A tryptophan on a helix marked one side of our binding site, on a bacterial DUF5678 domain-containing protein. Nearby lay a short strand with backbone available for hydrogen bonding, and beyond it a helix bearing charged side chains.

This was the target: MVPQQKRKHSDFNWLNKNMHKLQNSYAGKVIAVVNKTVSAGKTALEAYNKSKKLFPFQEPLMSAVPSKDCLLL

And this was the starting nanobody: QVQLVETGGGLVQTGGSLRLSCKASGRTSDTASMGWFRQAPGKERDFVAKILFIGDSTTYADSVKGRFTISRDNASNMVYLLMNNLKPEDTAVYYCAASNHVNLDGNYEGLYDYWGQGTQVTVSS

In silico complex, binder last:
């Protein structure tokens, strides 16, 4: 059984590698990530509740999805 | 609630083609992915193809790669499965499925919240 902390660390690394794929569709939303599965909402509660429907005993990694238009100056 | 209706099944000869359609209706604004599964007589339901609504990214089971194409119409809530070069082993009931979630790697039934009743595809030799 994977401990909750180790699973969240793995999902964090996965999210960092894959955020660029999510930004076009989810910019300005909040996402909840469990086992590389993404649930999105306009609010953190909405994303969390969607994630809990699929994974009722897992705590999701919560993240905002920034816009790609955030210019690096 | 999302309702899914499959159409386009039927009887076709080996080497033939069919296009399955799936219309999603109801509360579809949260739908994030759709896919096709199939169940042959006496077998478990198997993954066929999925499309993620982010970027229209597609994934296929190895047994159908190069022969089947999943696509969607952004405006109509329609998802299609174009099946070319059909073989007798493709004979199954084909189910459309929809999810409010995205998984880039996973293709299992538990990811899908909504299911159609299925459409029969029969490939004769």
């Amino acid at each position: 059984m994977v401990p909750q902390q180790k699973r969240k660390h793995s999902d964090f690394n996965w999210l960092n590698k894959n955020m660029h794929k999510l930004q076009n569709s989810y910019a300005g939303k909040v996402i909840a990530v469990v086992n590389k599965t993404v649930s999105a909402g306009k609010t953190a509660l909405e994303a969390y509740n969607k994630s809990k429907k699929l994974f009722p005993f897992q705590e999701p990694l919560m993240s905002a999805v920034p816009s790609k238009d955030c210019l690096l100056l | 609630q999302v309702q899914l209706v499959e159409t386009g099944g039927g009887l076709v000869q080996t080497g033939g083609s069919l296009r399955l359609s799936c219309k999603a209706s109801g509360r579809t604004s949260d739908t994030a992915s759709m896919g096709w599964f199939r169940q042959a007589p006496g077998k478990e339901r198997d993954f066929v193809a999925k499309i993620l609504f982010i970027g229209d990214s597609t994934t296929y089971a190895d047994s159908v790669k190069g022969r089947f194409t999943i696509s969607r119409d952004n405006a109509s809530n329609m998802v299609y499965l174009l099946m070319n070069n059909l073989k007798p082993e493709d004979t199954a009931v084909y189910y459309c499925a929809a999810s409010n979630h995205v998984n880039l790697d996973g293709n299992y039934e538990g990811l899908y919240d909504y299911w159609g009743q299925g459409t029969q595809v029969t490939v004769s030799s």

The structures and binding effects that follow may be plausible, but all were computed and none measured. Numbering runs sequentially along each chain, without an antibody scheme.

Initially, the binder's CDR3 lay along target strand residues T37 to S39, with its L104 against that tryptophan, W14. In CDR2, I54 rested on target S25 and Y26, while D30 in CDR1 formed a salt bridge with target K50. Each design was compared with the best so far, its parent sequence.

The first design combined F53→L in CDR2 with L111→G and Y114→Q in CDR3. L111 had grazed target T37 and L54; neither aromatic had a steady partner. The predicted effect on binding was detrimental. No reliable pose emerged, perhaps because these bulky residues had supported the binder's own loops.

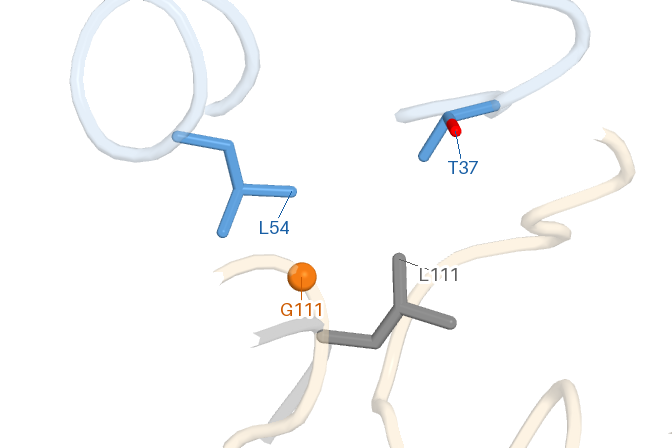
L111→G near target T37 and L54, with the old side chain gray, the new orange and target residues blue. These views use one predicted model apiece and draw its polar contacts as dashes; the text goes by what most predictions agree on, which may be fewer bonds.

Next came H101→L and D105→G in CDR3. H101 had hydrogen-bonded to target S39 and leaned on T37, K50 and L54, while D105 brushed W14 and K36. Scoring the pair suggested poorer binding. The binder's placement became uncertain, possibly because leucine cannot supply histidine's side-chain hydrogen bond.

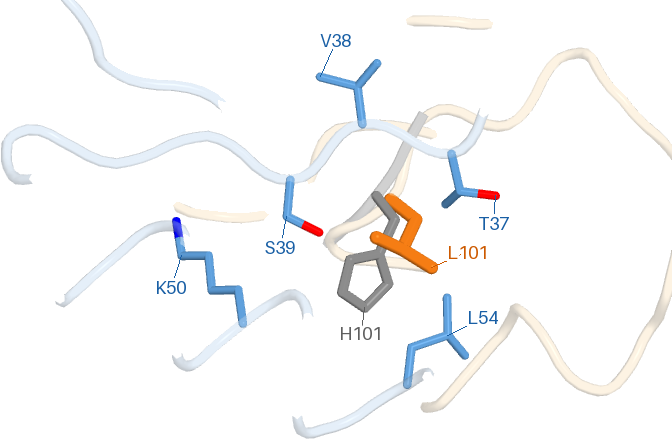
H101→L laid onto the parent's pose, with target T37, S39, K50 and L54.

Another design joined A32→Y in CDR1 to L104→V and D105→I. L104 had rested on target W14 and N18; A32 had skimmed Y26, and D105 had skimmed W14 and K36. This binder was predicted to underperform the parent sequence. Its pose was unresolved, though the shorter valine may have reached the tryptophan less well.

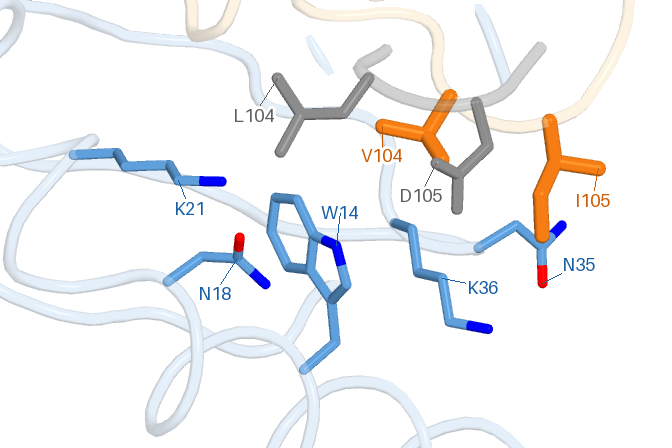
L104→V and D105→I beside target W14, N18 and K36.

V102→R, G110→D and L111→N all fell in CDR3. V102 had paired its backbone with target V38, while G110 and L111 lightly touched target L54, the latter also T37. The computed effect was unfavorable. With no dependable pose, the contacts offered no explanation.

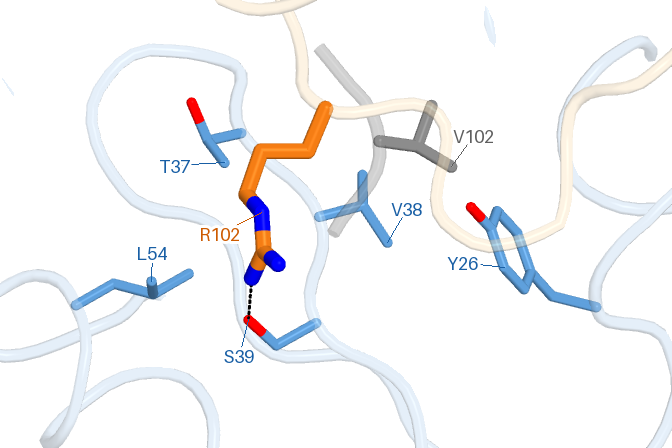
V102→R with target Y26, T37, V38 and S39.

V102→D with G110→D put acids at the backbone pairing with target V38 and the glancing contact with target L54. Scoring suggested weaker binding. The complex could not be modelled with confidence. Charge may be unwelcome beside the nonpolar V38, but both charged replacements of V102 came with G110→D, confounding that reading.

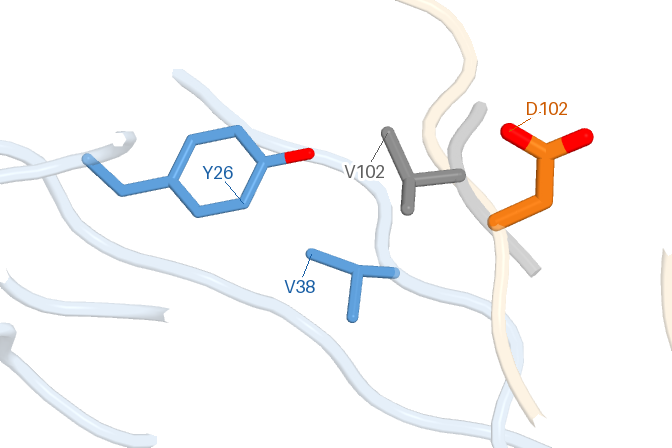
V102→D beside target Y26 and V38.

In CDR2, G55→Q added a side chain where glycine had just reached target S25. The binder bearing it outperformed the parent sequence in the prediction, and Q55 was carried forward. Glutamine only brushed target K21 and N24, too faintly to explain the gain.

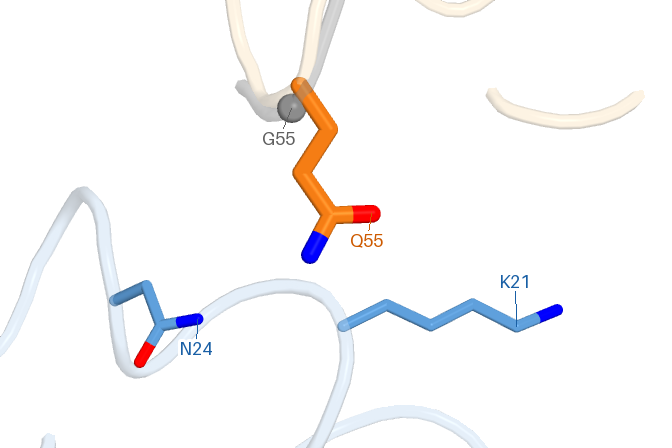
G55→Q with target K21 and N24.

G110→D was then tried alone, at the glycine skimming target L54. Its modelled effect on binding was detrimental. Aspartate kept the same faint contact, so the cost may have come from the added charge or from losing glycine's backbone freedom.

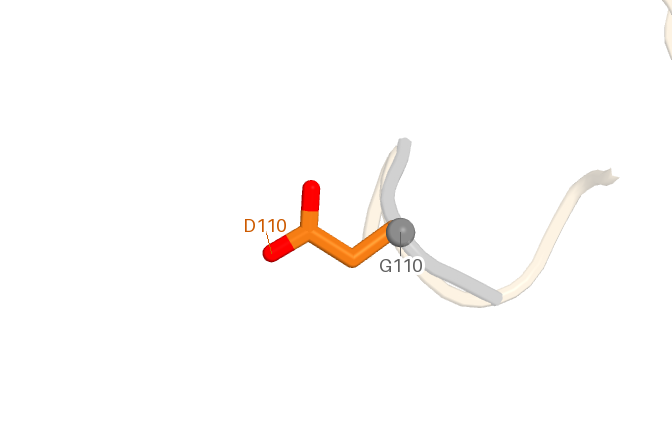
G110→D, with no target residue close enough to be drawn.

The next design carried D30→T, N100→S and G110→E. D30 had formed its salt bridge with target K50 near the like-charged E46; in CDR3, N100 had grazed target V38, and G110 target L54. Scoring suggested much poorer binding. No trustworthy pose remained. Losing the salt bridge and again replacing G110 with an acid were both plausible causes.

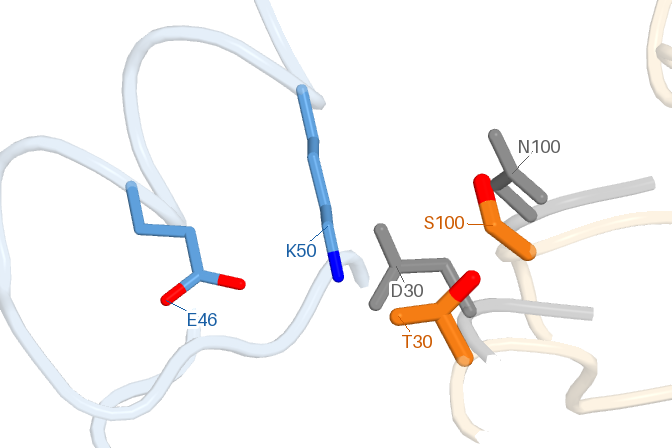
D30→T and N100→S with target E46 and K50.

N103→S and L104→F changed CDR3 neighbors, the first hydrogen-bonded to target T37, the second lying against W14 and N18. This binder was predicted to outperform the parent sequence, and both substitutions were kept. S103 retained the hydrogen bond and nestled against T37, while F104 met target W14 and L22 and paired its backbone with K36. Elsewhere, binder Q55 settled onto target K21, though D30 lost its packing against K50, and H101 against T37. The phenyl ring probably suited the hydrophobic patch, but serine may also have contributed.

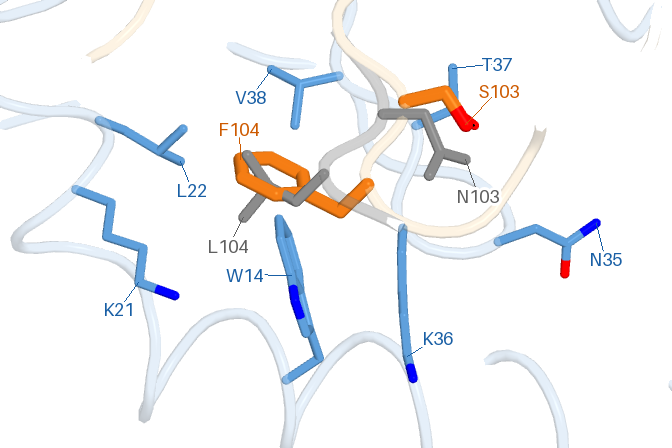
N103→S and L104→F among target W14, L22, K36 and T37.

F104→Y added a hydroxyl to that ring on target W14 and L22. The predicted effect was strongly detrimental. Tyrosine preserved phenylalanine's contacts and added packing against target K36 and V38, while binder Q55 came off K21. The hydroxyl may have been shielded from water without finding a hydrogen-bond partner.

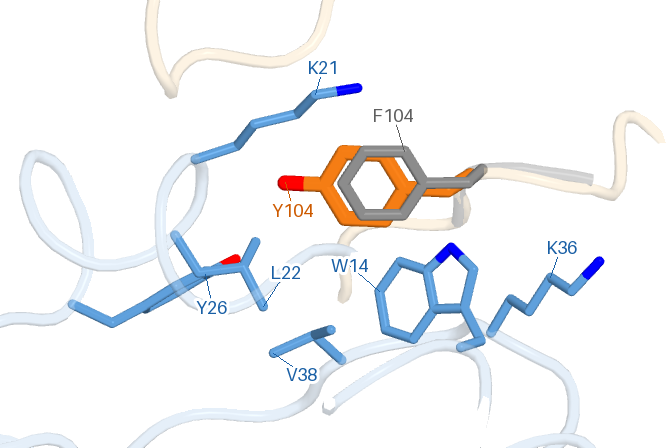
F104→Y with target W14, L22, K36 and V38.

Then came I54→V, Q55→G and V102→A. Binder I54 had been resting on target L22 and S25, Q55 on K21, and V102 had paired with V38. Scoring suggested better binding, and this became the parent sequence, with glycine restored at 55. V54 fitted against target L22, S25 and Y26, G55 grazed S25, and A102 kept the backbone bond. Smaller side chains may have let the loops seat more comfortably, though no substitution was isolated.

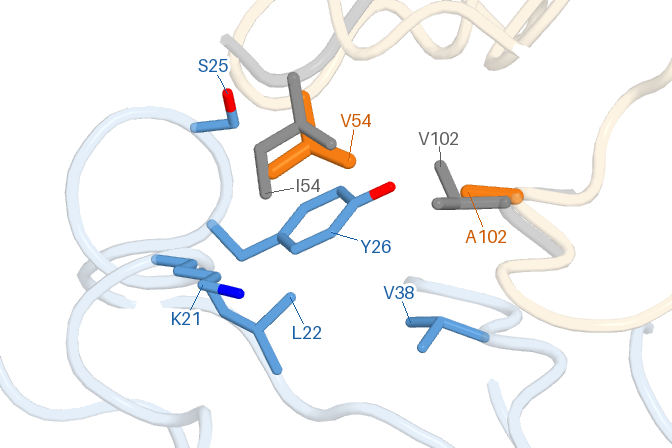
I54→V and V102→A with target L22, S25, Y26 and V38.

H101→I, A102→V and S103→P rewrote the stretch hydrogen-bonded to target S39, V38 and T37, respectively; H101 also lay on K50 and L54. In the prediction, this binder fell far below the parent sequence. It adopted a different pose, with I101 on target W14 and K21, V102 bonded to the backbone of K36 and V38, and P103 scarcely reaching Y26 and V38. Removing the polar side chains probably cost the loop its alignment along the strand.

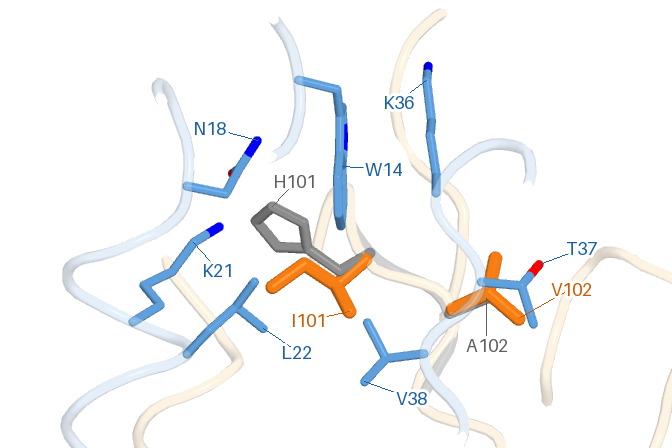
H101→I and A102→V near target W14, K21, K36 and V38, with the old binder laid onto the new pose.

S103→K replaced the serine that lay against and hydrogen-bonded to target T37. The computed effect was severely unfavorable. Lysine still touched T37, but bonded to the backbone of target N35 instead. A short polar side chain able to bond with T37 itself seemed the better fit.

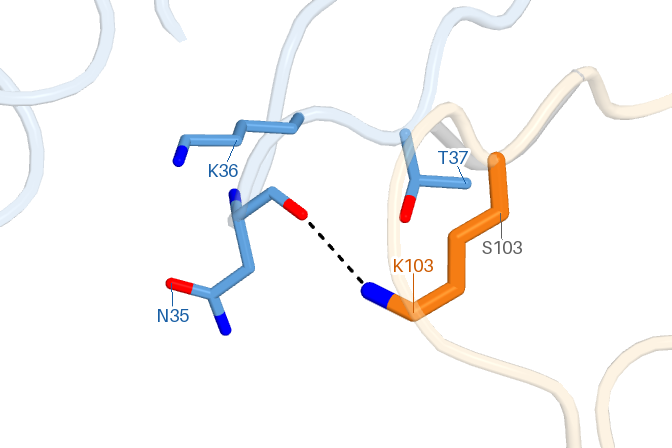
S103→K beside target N35, K36 and T37.

F104→L restored the original leucine where phenylalanine met target W14 and L22. Scoring this reversal suggested far poorer binding. The pose became uncertain. In this background, hydrophobicity alone was apparently insufficient, and the broad, flat ring mattered.

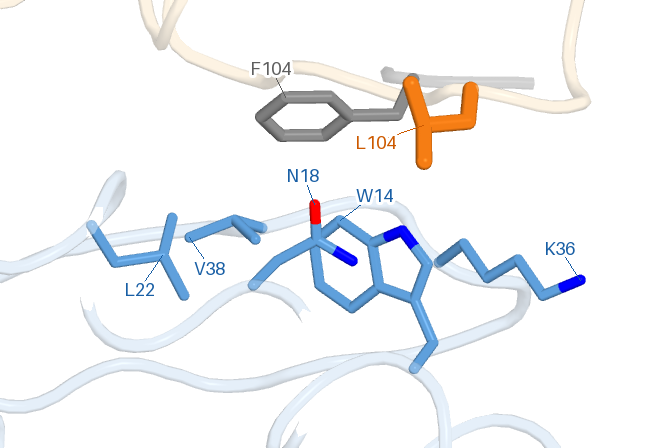
F104→L with target W14, N18 and L22.

F104→Y was revisited on the current parent sequence, again at the ring contacting target W14 and L22. The binder was predicted to underperform by a wide margin. Tyrosine kept those contacts and the backbone bond to target K36, leaving the hydroxyl as the likely liability.

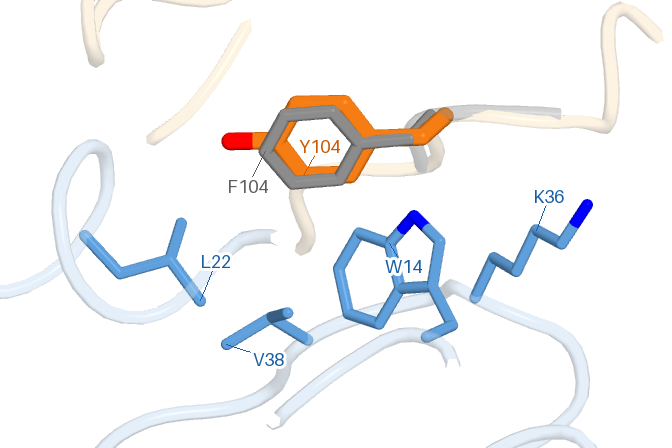
F104→Y among target W14, L22, K36 and V38.

V54→I, H101→N and S103→N altered the CDR2 contact with target L22, S25 and Y26, along with the hydrogen-bond partners of target S39 and T37. The modelled effect was strongly detrimental, and no clear pose emerged. Since I54 and N103 had been tolerated earlier, suspicion fell on losing histidine's ring against target K50 and L54, though that went untested alone.

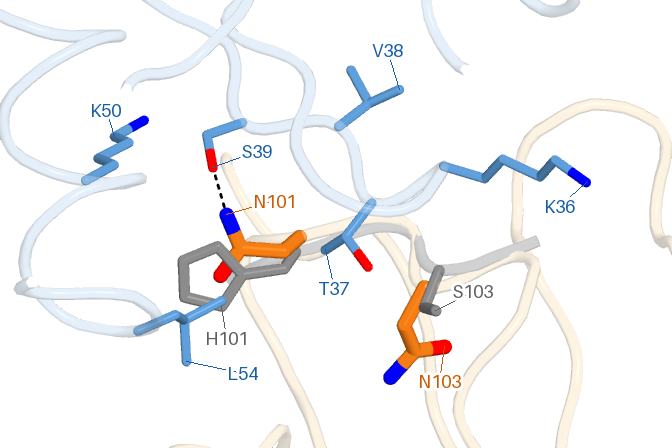
H101→N and S103→N with target T37, S39, K50 and L54.

H101→G, F104→D and L111→G replaced the histidine on target S39, K50 and L54, the phenylalanine on W14 and L22, and a leucine grazing T37 and L54. Scoring suggested much weaker binding. The binder could not be placed reliably, plausibly because CDR3 had lost so much packing surface while gaining flexibility.

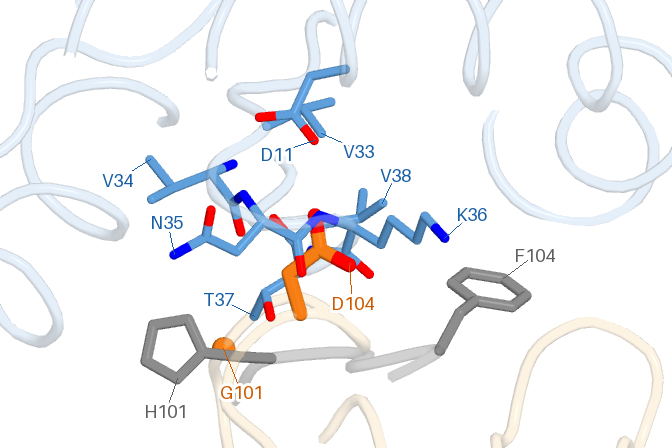
F104→D and H101→G laid onto the parent's pose, near target N35, K36, T37 and V38.

F104→D alone exchanged the ring on target W14 and L22 for a carboxylate. This binder was expected to fall far short of the parent sequence. It had no convincing pose, consistent with the cost of bringing a small, charged group to a nonpolar surface.

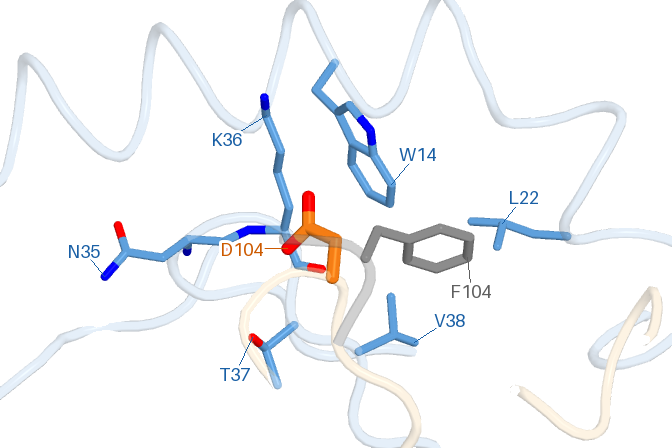
F104→D laid onto the parent's pose, with target W14, L22 and K36.

The best design overall therefore carried I54→V, V102→A, N103→S and L104→F. It had a confidently modelled interface and was predicted to bind far better than the starting nanobody.

This was its sequence: QVQLVETGGGLVQTGGSLRLSCKASGRTSDTASMGWFRQAPGKERDFVAKILFVGDSTTYADSVKGRFTISRDNASNMVYLLMNNLKPEDTAVYYCAASNHASFDGNYEGLYDYWGQGTQVTVSS

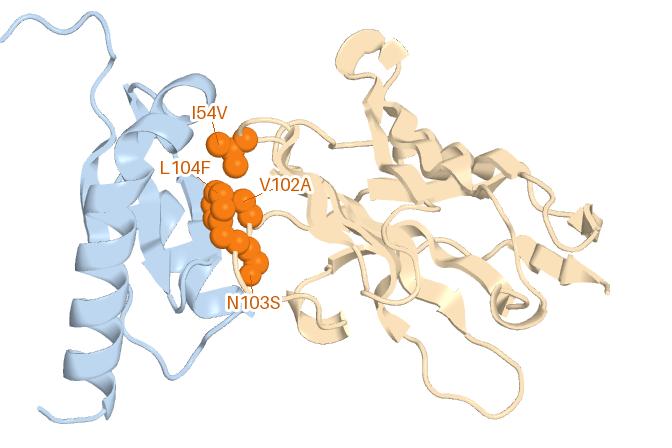
The whole final complex, with the target pale blue, the binder pale orange and side chains differing from the start as orange spheres.

So what did this target want? The predictions favored a CDR3 laid along its strand, with binder positions 102 and 104 bonded through their backbones to target V38 and K36. Alanine sufficed at 102. Flanking it, they favored histidine at 101, bonding to target S39 and resting on K50 and L54, and a small polar residue at 103 for target T37. The clearest preference was phenylalanine at 104 against target W14 and L22. Around this core, binder V54 offered a compact nonpolar surface to target L22, S25 and Y26, binder D30 paired with target K50, and binder D105 lay against target K36. The predictions disfavored tyrosine, leucine or aspartate at 104, lysine at 103, an acid in place of G110, and every combination that removed H101.